The target is the bacterial penicillinase repressor, possibly a single domain of it.

Target sequence: MKEGTVTLSRLELEVMRPLWTLGKATVREVLEALPEDRRPEYTTVQTIIYRLEAKGAVTRVKKVGNAHVFAPAITQKSTVGTLVEELLRRLGGTPEPVMAHLVESGKIGLKELRQLEAMIQDAKGSRKK

Starting binder, the first reference: SIEEALEYMERVFAGPEEEMEELLEEFARAKSKATGVSEEEIKEISRMSFSIAKQIYLLARDEGDEELMKLIALLMAALWIEAEEGSQ

In silico complex, binder last:
């Protein structure tokens, strides 16, 4: 795990997505941007936003009336990098044989392999035949 | 086949949570047979991995990064095939 990495749960990431899309938002605006079929209660979204603030993932940028406006304090790109790193760590004893099969079978080309290398810089680096 | 598994992963990642649950049940059953670890433990661990993969996929879609979408789906499809064929 890298120093300074923010670890976000699935629900926290779901709240971050509308924040990145909107740029800044109140709790209400985030709530209304979530899918209706899985929309949490307002107080649940509020609690998640405060947890994200405590983790340094969002920050308060202004207050309009009684509503605080929050903005993401981490970028989507850095979060994707962290998620890829975490995924590869969880797959640590499994992904390498699988990736070798993909390369050997021709299912992954050089371009895809280079992208995987960027994602897997802690794993192995690339192999090319 | 890897192509069938890739299509399945993309459908699950773009689809409702019911499809993710179905995938996790199938994966846990196959992996449990291969490793002897309980289905319940495997399902719990695997939920996190597939959930993270889905979040990467959806974030890539938000940015229009079709190459990352394919790459993450391919990685998980390969994991799926390995579980179906047994531990390798």
């Amino acid at each position: 795990m890298k120093e300074g990495t923010v670890t976000l749960s699935r629900l926290e990431l779901e709240v971050m997505r509308p924040l990145w899309t909107l740029g800044k938002a109140t709790v209400r605006e985030v709530l209304e941007a979530l899918p209706e079929d899985r929309r949490p209660e307002y107080t649940t979204v509020q609690t998640i936003i405060y947890r994200l603030e405590a983790k340094g993932a969002v920050t308060r940028v202004k207050k309009v009336g009684n509503a605080h406006v929050f903005a993401p304090a981490i970028t989507q790109k850095s979060t994707v990098g962290t998620l890829v790193e975490e995924l590869l760590r969880r797959l640590g004893g499994t992904p390498e044989p699988v990736m070798a099969h993909l390369v050997e079978s021709g299912k992954i080309g050089l371009k895809e392999l280079r992208q995987l290398e960027a994602m897997i810089q802690d794993a192995k680096g690339s192999r090319k035949k | 086949s890897i192509e069938e598994a890739l299509e399945y992963m993309e459908r699950v990642f773009a689809g409702p949570e019911e499809e993710m649950e179905e995938l996790l049940e199938e994966f846990a059953r196959a992996k449990s047979k291969a490793t002897g670890v309980s289905e319940e433990e495997i399902k719990e661990i695997s939920r996190m991995s597939f959930s993270i993969a889905k979040q990467i996929y959806l974030l890539a879609r938000d940015e229009g990064d079709e190459e990352l979408m394919k790459l993450i789906a391919l990685l998980m499809a390969a994991l799926w095939i390995e579980a179906e064929e047994g531990s390798q």

The structures and binding effects described here are all computed predictions; nothing has been measured.

## Candidate 1: leucine 75 to phenylalanine

Leucine 75 sits on the binder's helix 4, where it rests against the target's Leu91. The replacement swaps a compact, branched side chain for an aromatic ring. In silico, leucine 75 to phenylalanine should lower affinity for the target by a large margin, so the reference stays as it is. The model finds no dependable placement for Phe75. A likely reason is size: the ring may need more room than this spot offers.

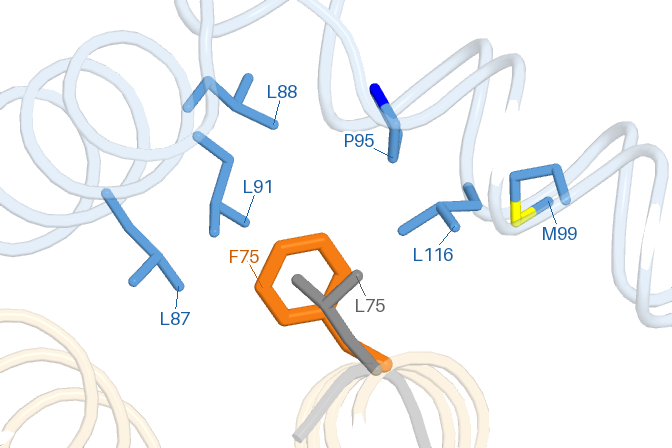
Leucine 75 to phenylalanine, with the old side chain gray, the new one orange and target residues including Leu91, Leu88 and Leu116 blue. These views use one predicted model apiece and draw its polar contacts as dashes; only those that persist from model to model count as bonds in the text.

## Candidate 2: leucine 58 and glutamate 67, both to phenylalanine

On helix 3, the binder's Leu58 lies against the target's Arg17. On helix 4, its Glu67 makes only slight contact with the target's Gln115. Both become phenylalanine. With the pair in place, the binder likely ranks below the reference, which is kept. Neither new ring has a position the model can be trusted on. Added bulk may be the problem, but the pair doesn't show which replacement matters more.

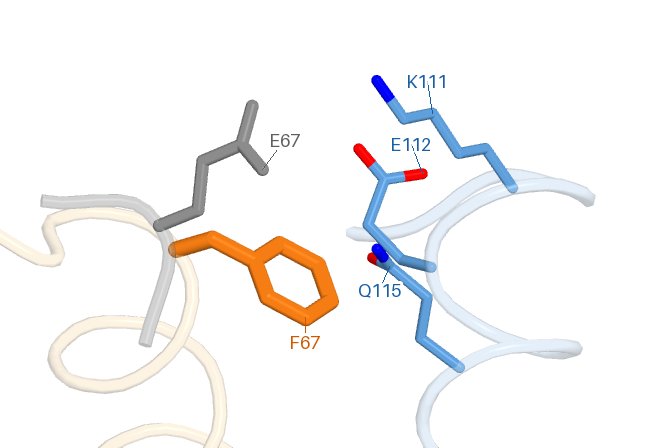
Glutamate 67 to phenylalanine, near the target's Lys111, Glu112 and Gln115.

## Candidate 3: serine 51 to glutamine, leucine 74 to phenylalanine

Ser51, on helix 3, grazes the target's Arg10, and Leu74, on helix 4, sits against Ile108. This pair, applied to the binder, yields a looser predicted binder of the target, and the reference is unchanged. Yet the modelled contacts grow: Gln51 still grazes Arg10, Phe74 keeps Ile108 and adds Glu112, and the binder's Glu17 forms a salt bridge with Arg10. The contacts don't explain the decline.

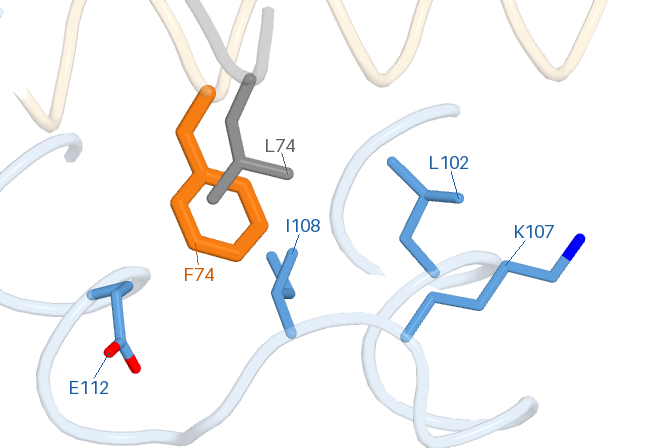
Leucine 74 to phenylalanine, near the target's Ile108, Glu112, Lys107 and Leu102.

## Candidate 4: isoleucine 72 to leucine, leucine 79 to phenylalanine

Both residues belong to helix 4. Ile72 touches the target's Leu87, and Leu79 touches Leu91. The predicted outcome of this pair: it strongly destabilizes the complex with the target, and the reference carries on. The model places neither new side chain reliably. Both replacements stay nonpolar, so altered shape or size is the likelier trouble, though the two effects can't be separated.

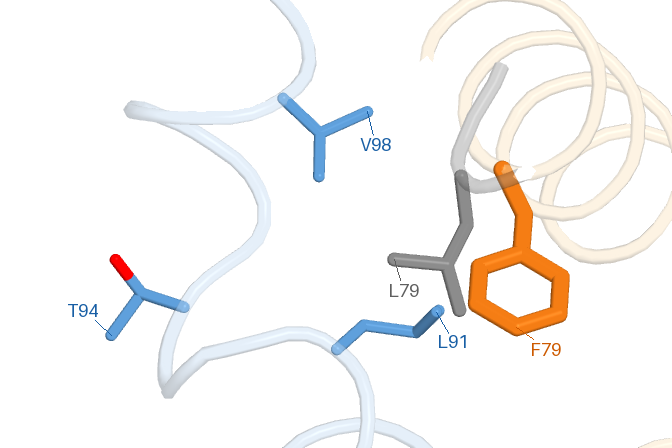
Leucine 79 to phenylalanine, near the target's Leu91, Thr94 and Val98.

## Candidate 5: isoleucine 56 to alanine, leucine 79 to isoleucine

Ile56, on helix 3, reaches three nonpolar target residues: Leu83, Val84 and Leu87. Leu79 again starts against Leu91. The model suggests that the pair leaves affinity for the target much lower than before, so the reference holds. Neither new residue has a trustworthy pose. Alanine 56 probably gives up nonpolar contact because it is so small, but the change at 79 may also contribute.

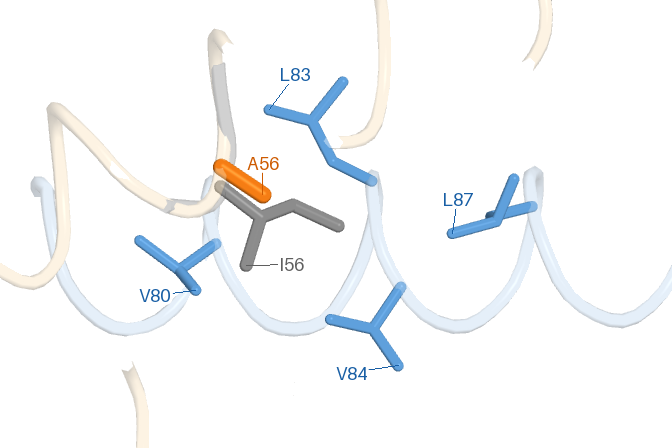
Isoleucine 56 to alanine, near the target's Leu83, Val84, Leu87 and Val80.

## Candidate 6: leucine 58 to tyrosine

Leu58 returns, this time alone. In the reference it lies along the target's Arg17, and tyrosine would bring a larger aromatic side chain with a polar hydroxyl. In silico, leucine 58 to tyrosine should lower affinity for the target sharply, and the reference remains. Tyr58 has no well-defined position in the model. Its size may be what this site resists, which would also fit the phenylalanine tried here earlier as part of a pair.

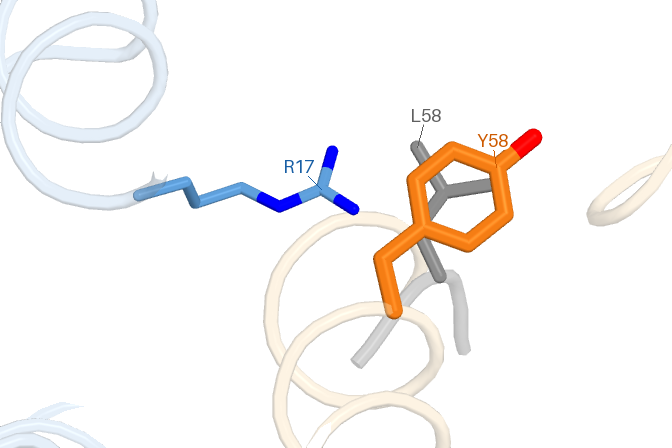
Leucine 58 to tyrosine, beside the target's Arg17.

## Candidate 7: methionine 76 to tryptophan

Met76, on helix 4, presents a slender, flexible side chain to the target's Leu87. Tryptophan is also largely nonpolar, but much bulkier and more rigid. With methionine 76 to tryptophan, the binder likely ranks below the reference, which is retained. The model is unsure where Trp76 goes. The large ring system may simply be hard to fit.

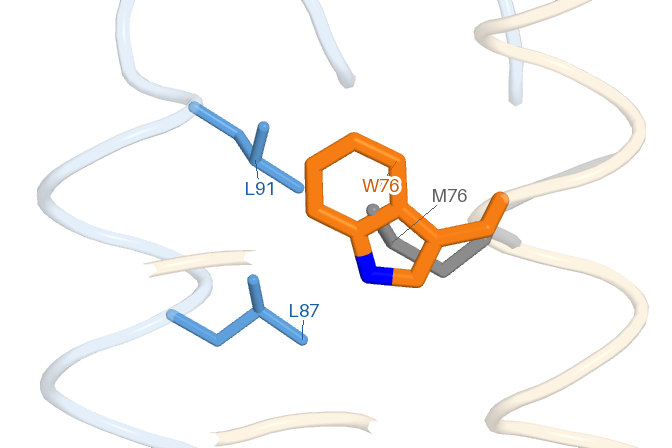
Methionine 76 to tryptophan, laid onto the earlier design's pose, near the target's Leu87 and Leu91.

## Candidate 8: leucine 68 to glycine, glutamate 82 to asparagine

Both positions are on helix 4: Leu68 meets the target's Met119, and Glu82 meets Val98. The pair yields what is predicted to be a looser binder of the target, so the reference is not replaced. Gly68 has no lasting contact, Asn82 only grazes His101, and the binder's Ile72 loses its contact with Leu87. Glycine has no side chain to cover Met119, a plausible cost, though asparagine 82 may share the blame.

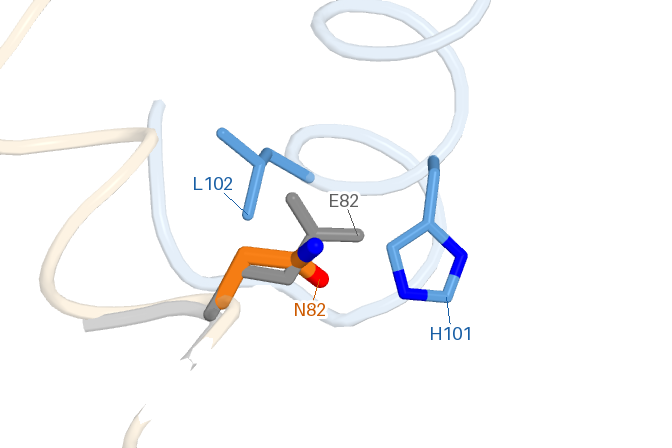
Glutamate 82 to asparagine, with the old binder laid onto the new pose, near the target's His101 and Leu102.

## Candidate 9: serine 51 to arginine, aspartate 62 to glutamate

On helix 3, Ser51 grazes the target's Arg10, while Asp62 forms a salt bridge with Arg17. The first replacement adds a positive charge; the second keeps the negative charge on a longer side chain. Predicted outcome of the pair: it greatly destabilizes the complex with the target, leaving the reference in place. Neither new side chain is placed with confidence. Arginine 51 may be repelled by Arg10, but the longer acid at 62 can't be ruled out as a cause.

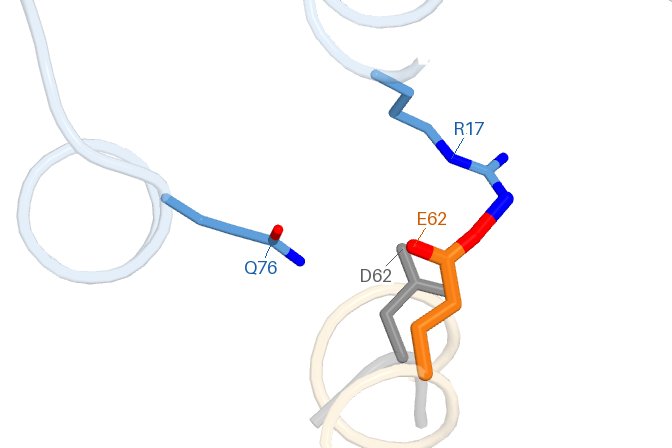
Aspartate 62 to glutamate, near the target's Arg17 and Gln76.

## Candidate 10: isoleucine 56 to leucine

Ile56 sits among the target's Leu83, Val84 and Leu87. Leucine has the same number of atoms and is just as nonpolar, but it branches at a different point. The model suggests that isoleucine 56 to leucine leaves affinity for the target far lower than before, and the reference stands. Leu56 lacks a reliable pose. Since size and polarity barely change, side-chain shape is the likely cause.

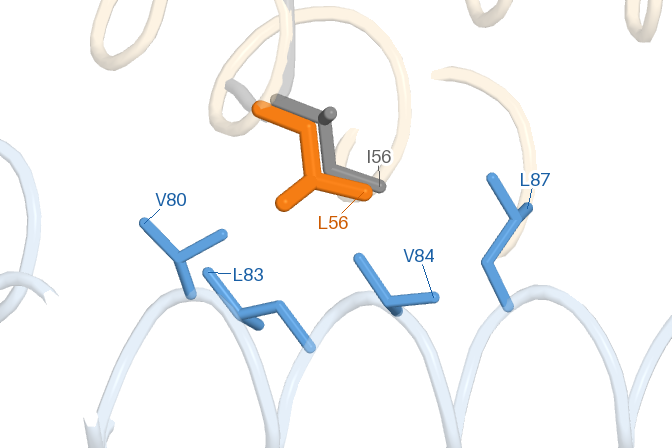
Isoleucine 56 to leucine, near the target's Leu83, Val84, Leu87 and Val80.

## Candidate 11: glutamine 55 to tyrosine

Gln55, on helix 3, lies against the target's Leu13. Tyrosine replaces its flexible polar chain with a wider aromatic one. In silico, glutamine 55 to tyrosine should lower affinity for the target considerably, so the reference continues. No firm position emerges for Tyr55. Its bulk may be too much for the space near Leu13.

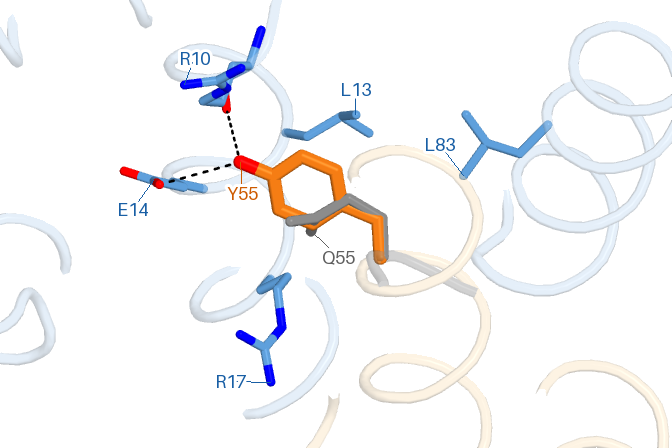
Glutamine 55 to tyrosine, near the target's Leu13, Arg10, Glu14, Arg17 and Leu83.

## Candidate 12: serine 49 and aspartate 62, both to leucine

Ser49, on helix 3, makes light contact with the target's Leu87, Arg90 and Leu91. Asp62 holds its salt bridge with Arg17. With both turned to leucine, the binder likely ranks far below the reference, which is kept. The model can't settle either leucine. Losing the negative charge opposite Arg17 is a plausible cost, but the larger side chain at 49 changes at the same time.

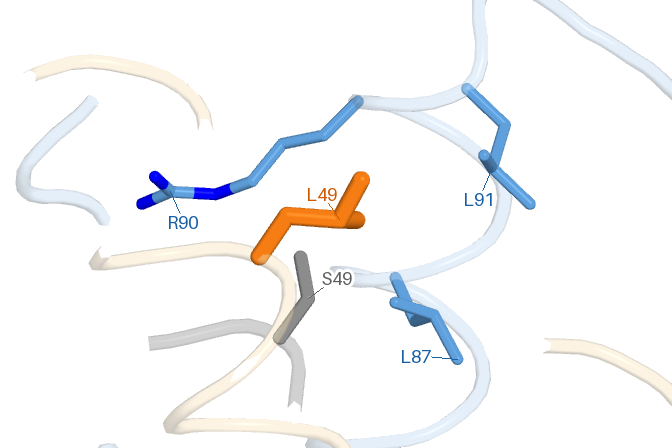
Serine 49 to leucine, near the target's Leu87, Arg90 and Leu91.

## Candidate 13: glutamine 55 to serine

Here position 55 shrinks: serine is polar like glutamine but much shorter, and the old side chain's contact is with the target's Leu13. Glutamine 55 to serine, applied to this binder, yields a predicted binder of the target equivalent to the reference, which is not replaced. Ser55 lightly touches Leu13 and Leu83. Elsewhere, the binder's Glu17 gains a salt bridge with Arg10, while its Leu58 loses Arg17. These gains and losses may roughly cancel.

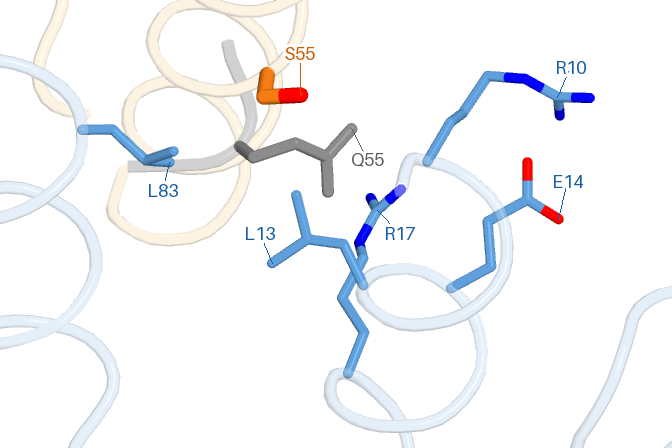
Glutamine 55 to serine, near the target's Leu13, Leu83, Arg10, Glu14 and Arg17.

## Candidate 14: isoleucine 72 to tyrosine

Ile72, on helix 4, touches the target's Leu87. Tyrosine is larger and carries a polar hydroxyl. Predicted outcome of isoleucine 72 to tyrosine: it severely destabilizes the complex with the target, and the reference is unchanged. Tyr72 has no convincing placement. The extra size, the hydroxyl or both may suit this nonpolar contact poorly.

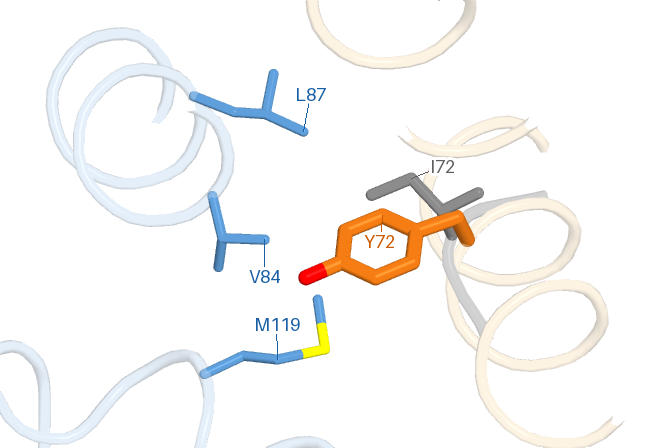
Isoleucine 72 to tyrosine, laid onto the earlier design's pose, near the target's Leu87, Val84 and Met119.

## Candidate 15: methionine 48 to leucine

Met48, on helix 3, stretches along the target's Arg90. Leucine is also nonpolar, but shorter and branched. The model suggests that methionine 48 to leucine leaves affinity for the target lower than before, so the reference stays. Leu48 is not placed with confidence. It may be too short to cover Arg90 as methionine does.

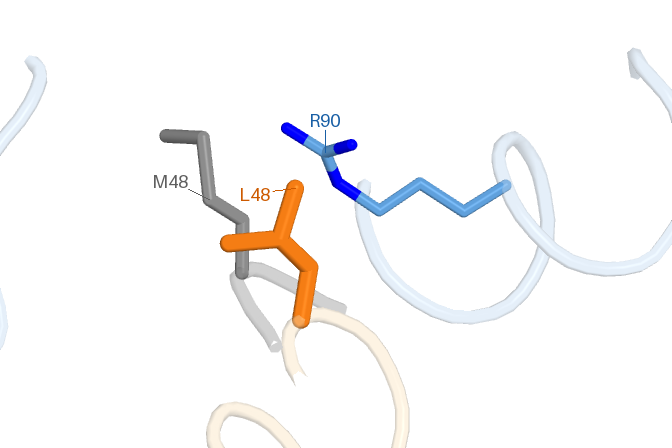
Methionine 48 to leucine, beside the target's Arg90.

## Candidate 16: serine 51 to glutamate, isoleucine 81 to valine

Ser51 grazes the target's Arg10; Ile81, on helix 4, has no stable target contact. In silico, this pair should raise affinity for the target, and the candidate becomes the new reference. Glu51 still only grazes Arg10, but the binder's Glu17 now forms a salt bridge with it. Val81 meets Lys107, and Ala78 shifts from Leu102 to Lys107. Leu58 and Leu75 lose their contacts with Arg17 and Leu91. More negative charge near Arg10 may help, though valine 81 could equally contribute.

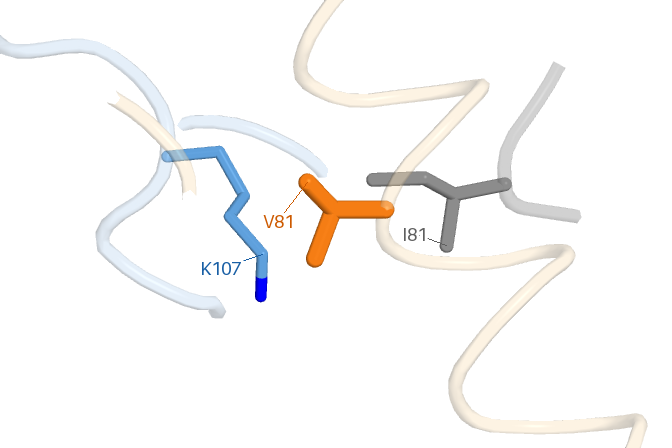
Isoleucine 81 to valine, near the target's Lys107.

## Candidate 17: isoleucine 52 to histidine

In the new reference, Ile52 on helix 3 touches the target's Leu83, Glu86 and Arg90. Histidine exchanges this nonpolar side chain for a polar ring. With isoleucine 52 to histidine, the binder likely ranks far below the reference, which remains. His52 has no dependable pose. A polar ring is probably a poor substitute for nonpolar contact with Leu83.

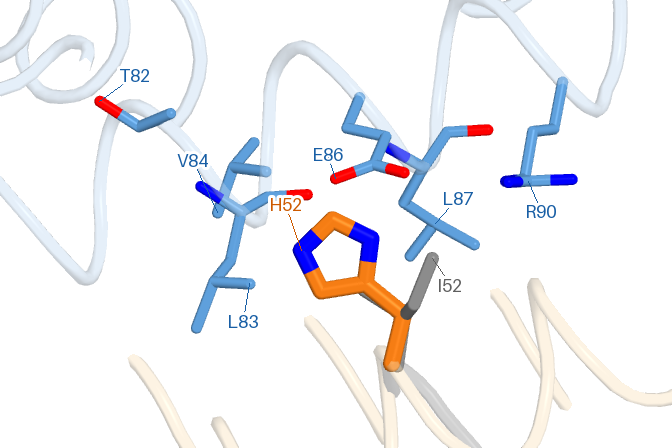
Isoleucine 52 to histidine, laid onto the earlier design's pose, near the target's Leu83, Glu86, Leu87, Arg90, Thr82 and Val84.

## Candidate 18: methionine 48 to lysine

Met48 still lies along the target's Arg90. Lysine is similarly long and unbranched, but positively charged, like its neighbor. Methionine 48 to lysine, applied to this binder, yields a tighter predicted binder of the target, and it becomes the reference. Lys48 keeps its contact with Arg90 despite the matching charges, and Leu58 regains Arg17. A long, flexible side chain may be what counts here, but the contacts don't explain why lysine surpasses methionine.

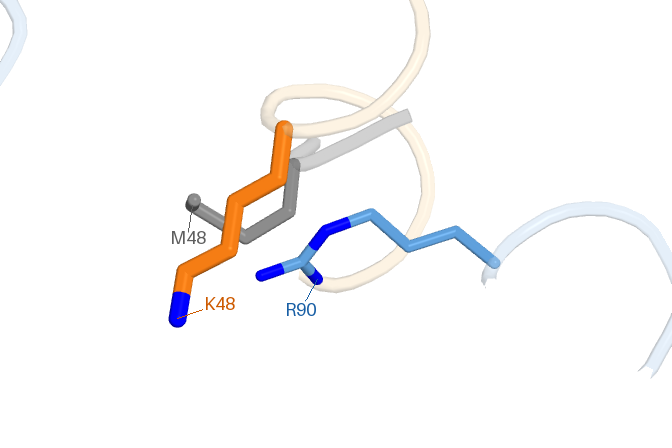
Methionine 48 to lysine, beside the target's Arg90.

## Candidate 19: glutamate 63 to methionine

Glu63, on helix 3, rests against the target's Gln76. Methionine is about as long but uncharged and nonpolar. Predicted outcome of glutamate 63 to methionine: it stabilizes the complex with the target, and the candidate becomes the reference. Met63 still covers Gln76, while Leu59 loses both its side-chain contact and its backbone hydrogen bond to that residue. Perhaps an uncharged side chain suits this contact better, and enough to outweigh those losses.

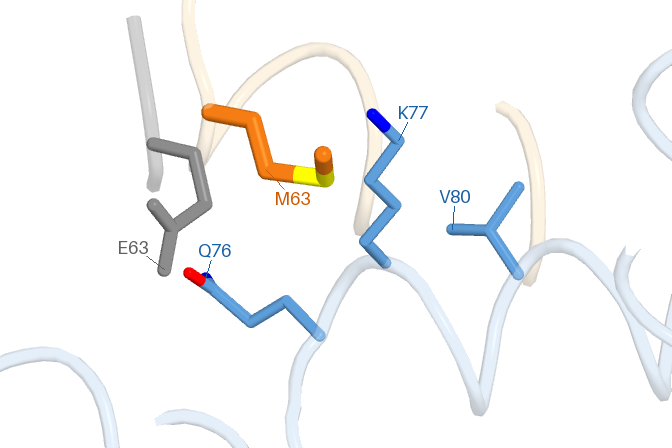
Glutamate 63 to methionine, near the target's Gln76, Lys77 and Val80.

## What this target wants from a binder

The last reference is the best design overall, predicted to bind far more tightly than the starting one. It carries four replacements: lysine 48, glutamate 51, methionine 63 and valine 81.

Final binder: SIEEALEYMERVFAGPEEEMEELLEEFARAKSKATGVSEEEIKEISRKSFEIAKQIYLLARDMGDEELMKLIALLMAALWVEAEEGSQ

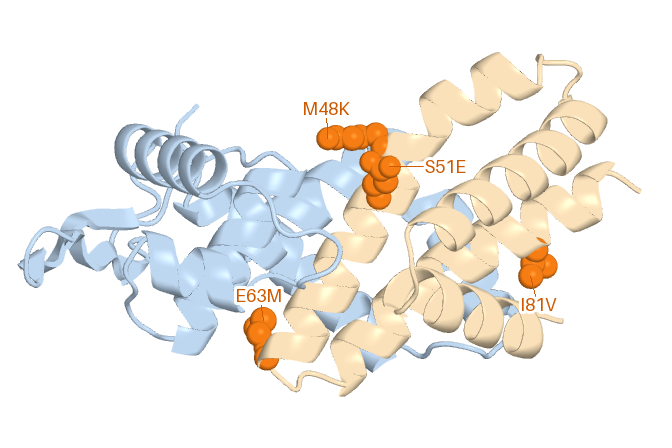
The whole final complex, target pale blue and binder pale orange, with the side chains that differ from the start as orange spheres.

The predictions favor a nonpolar core on helices 3 and 4. Binder residues Ile52 and Ile56 meet the target's Leu83 and Leu87, and Met76 also meets Leu87, while Leu75 and Leu79 cover Leu91. Shape matters: at 56, even leucine is predicted to be much worse than isoleucine. Aromatic rings are best avoided at 72, 75 and 76, as is a polar ring at 52. Position 58, beside Arg17, also seems to favor leucine over larger aromatics.

Around this core, charge and length matter. The final model pairs the binder's Glu17 with Arg10, Asp62 with Arg17 and Glu67 with Lys111. Keeping aspartate at 62 looks prudent, although both alternatives were tried only alongside other changes. Glutamate at 51 is likewise promising but unproven by itself. Near Arg90, position 48 favors a long, unbranched side chain, with lysine predicted to be better than methionine and leucine worse. Position 63 favors methionine against Gln76. Position 55 tolerates glutamine or the smaller serine, but not tyrosine.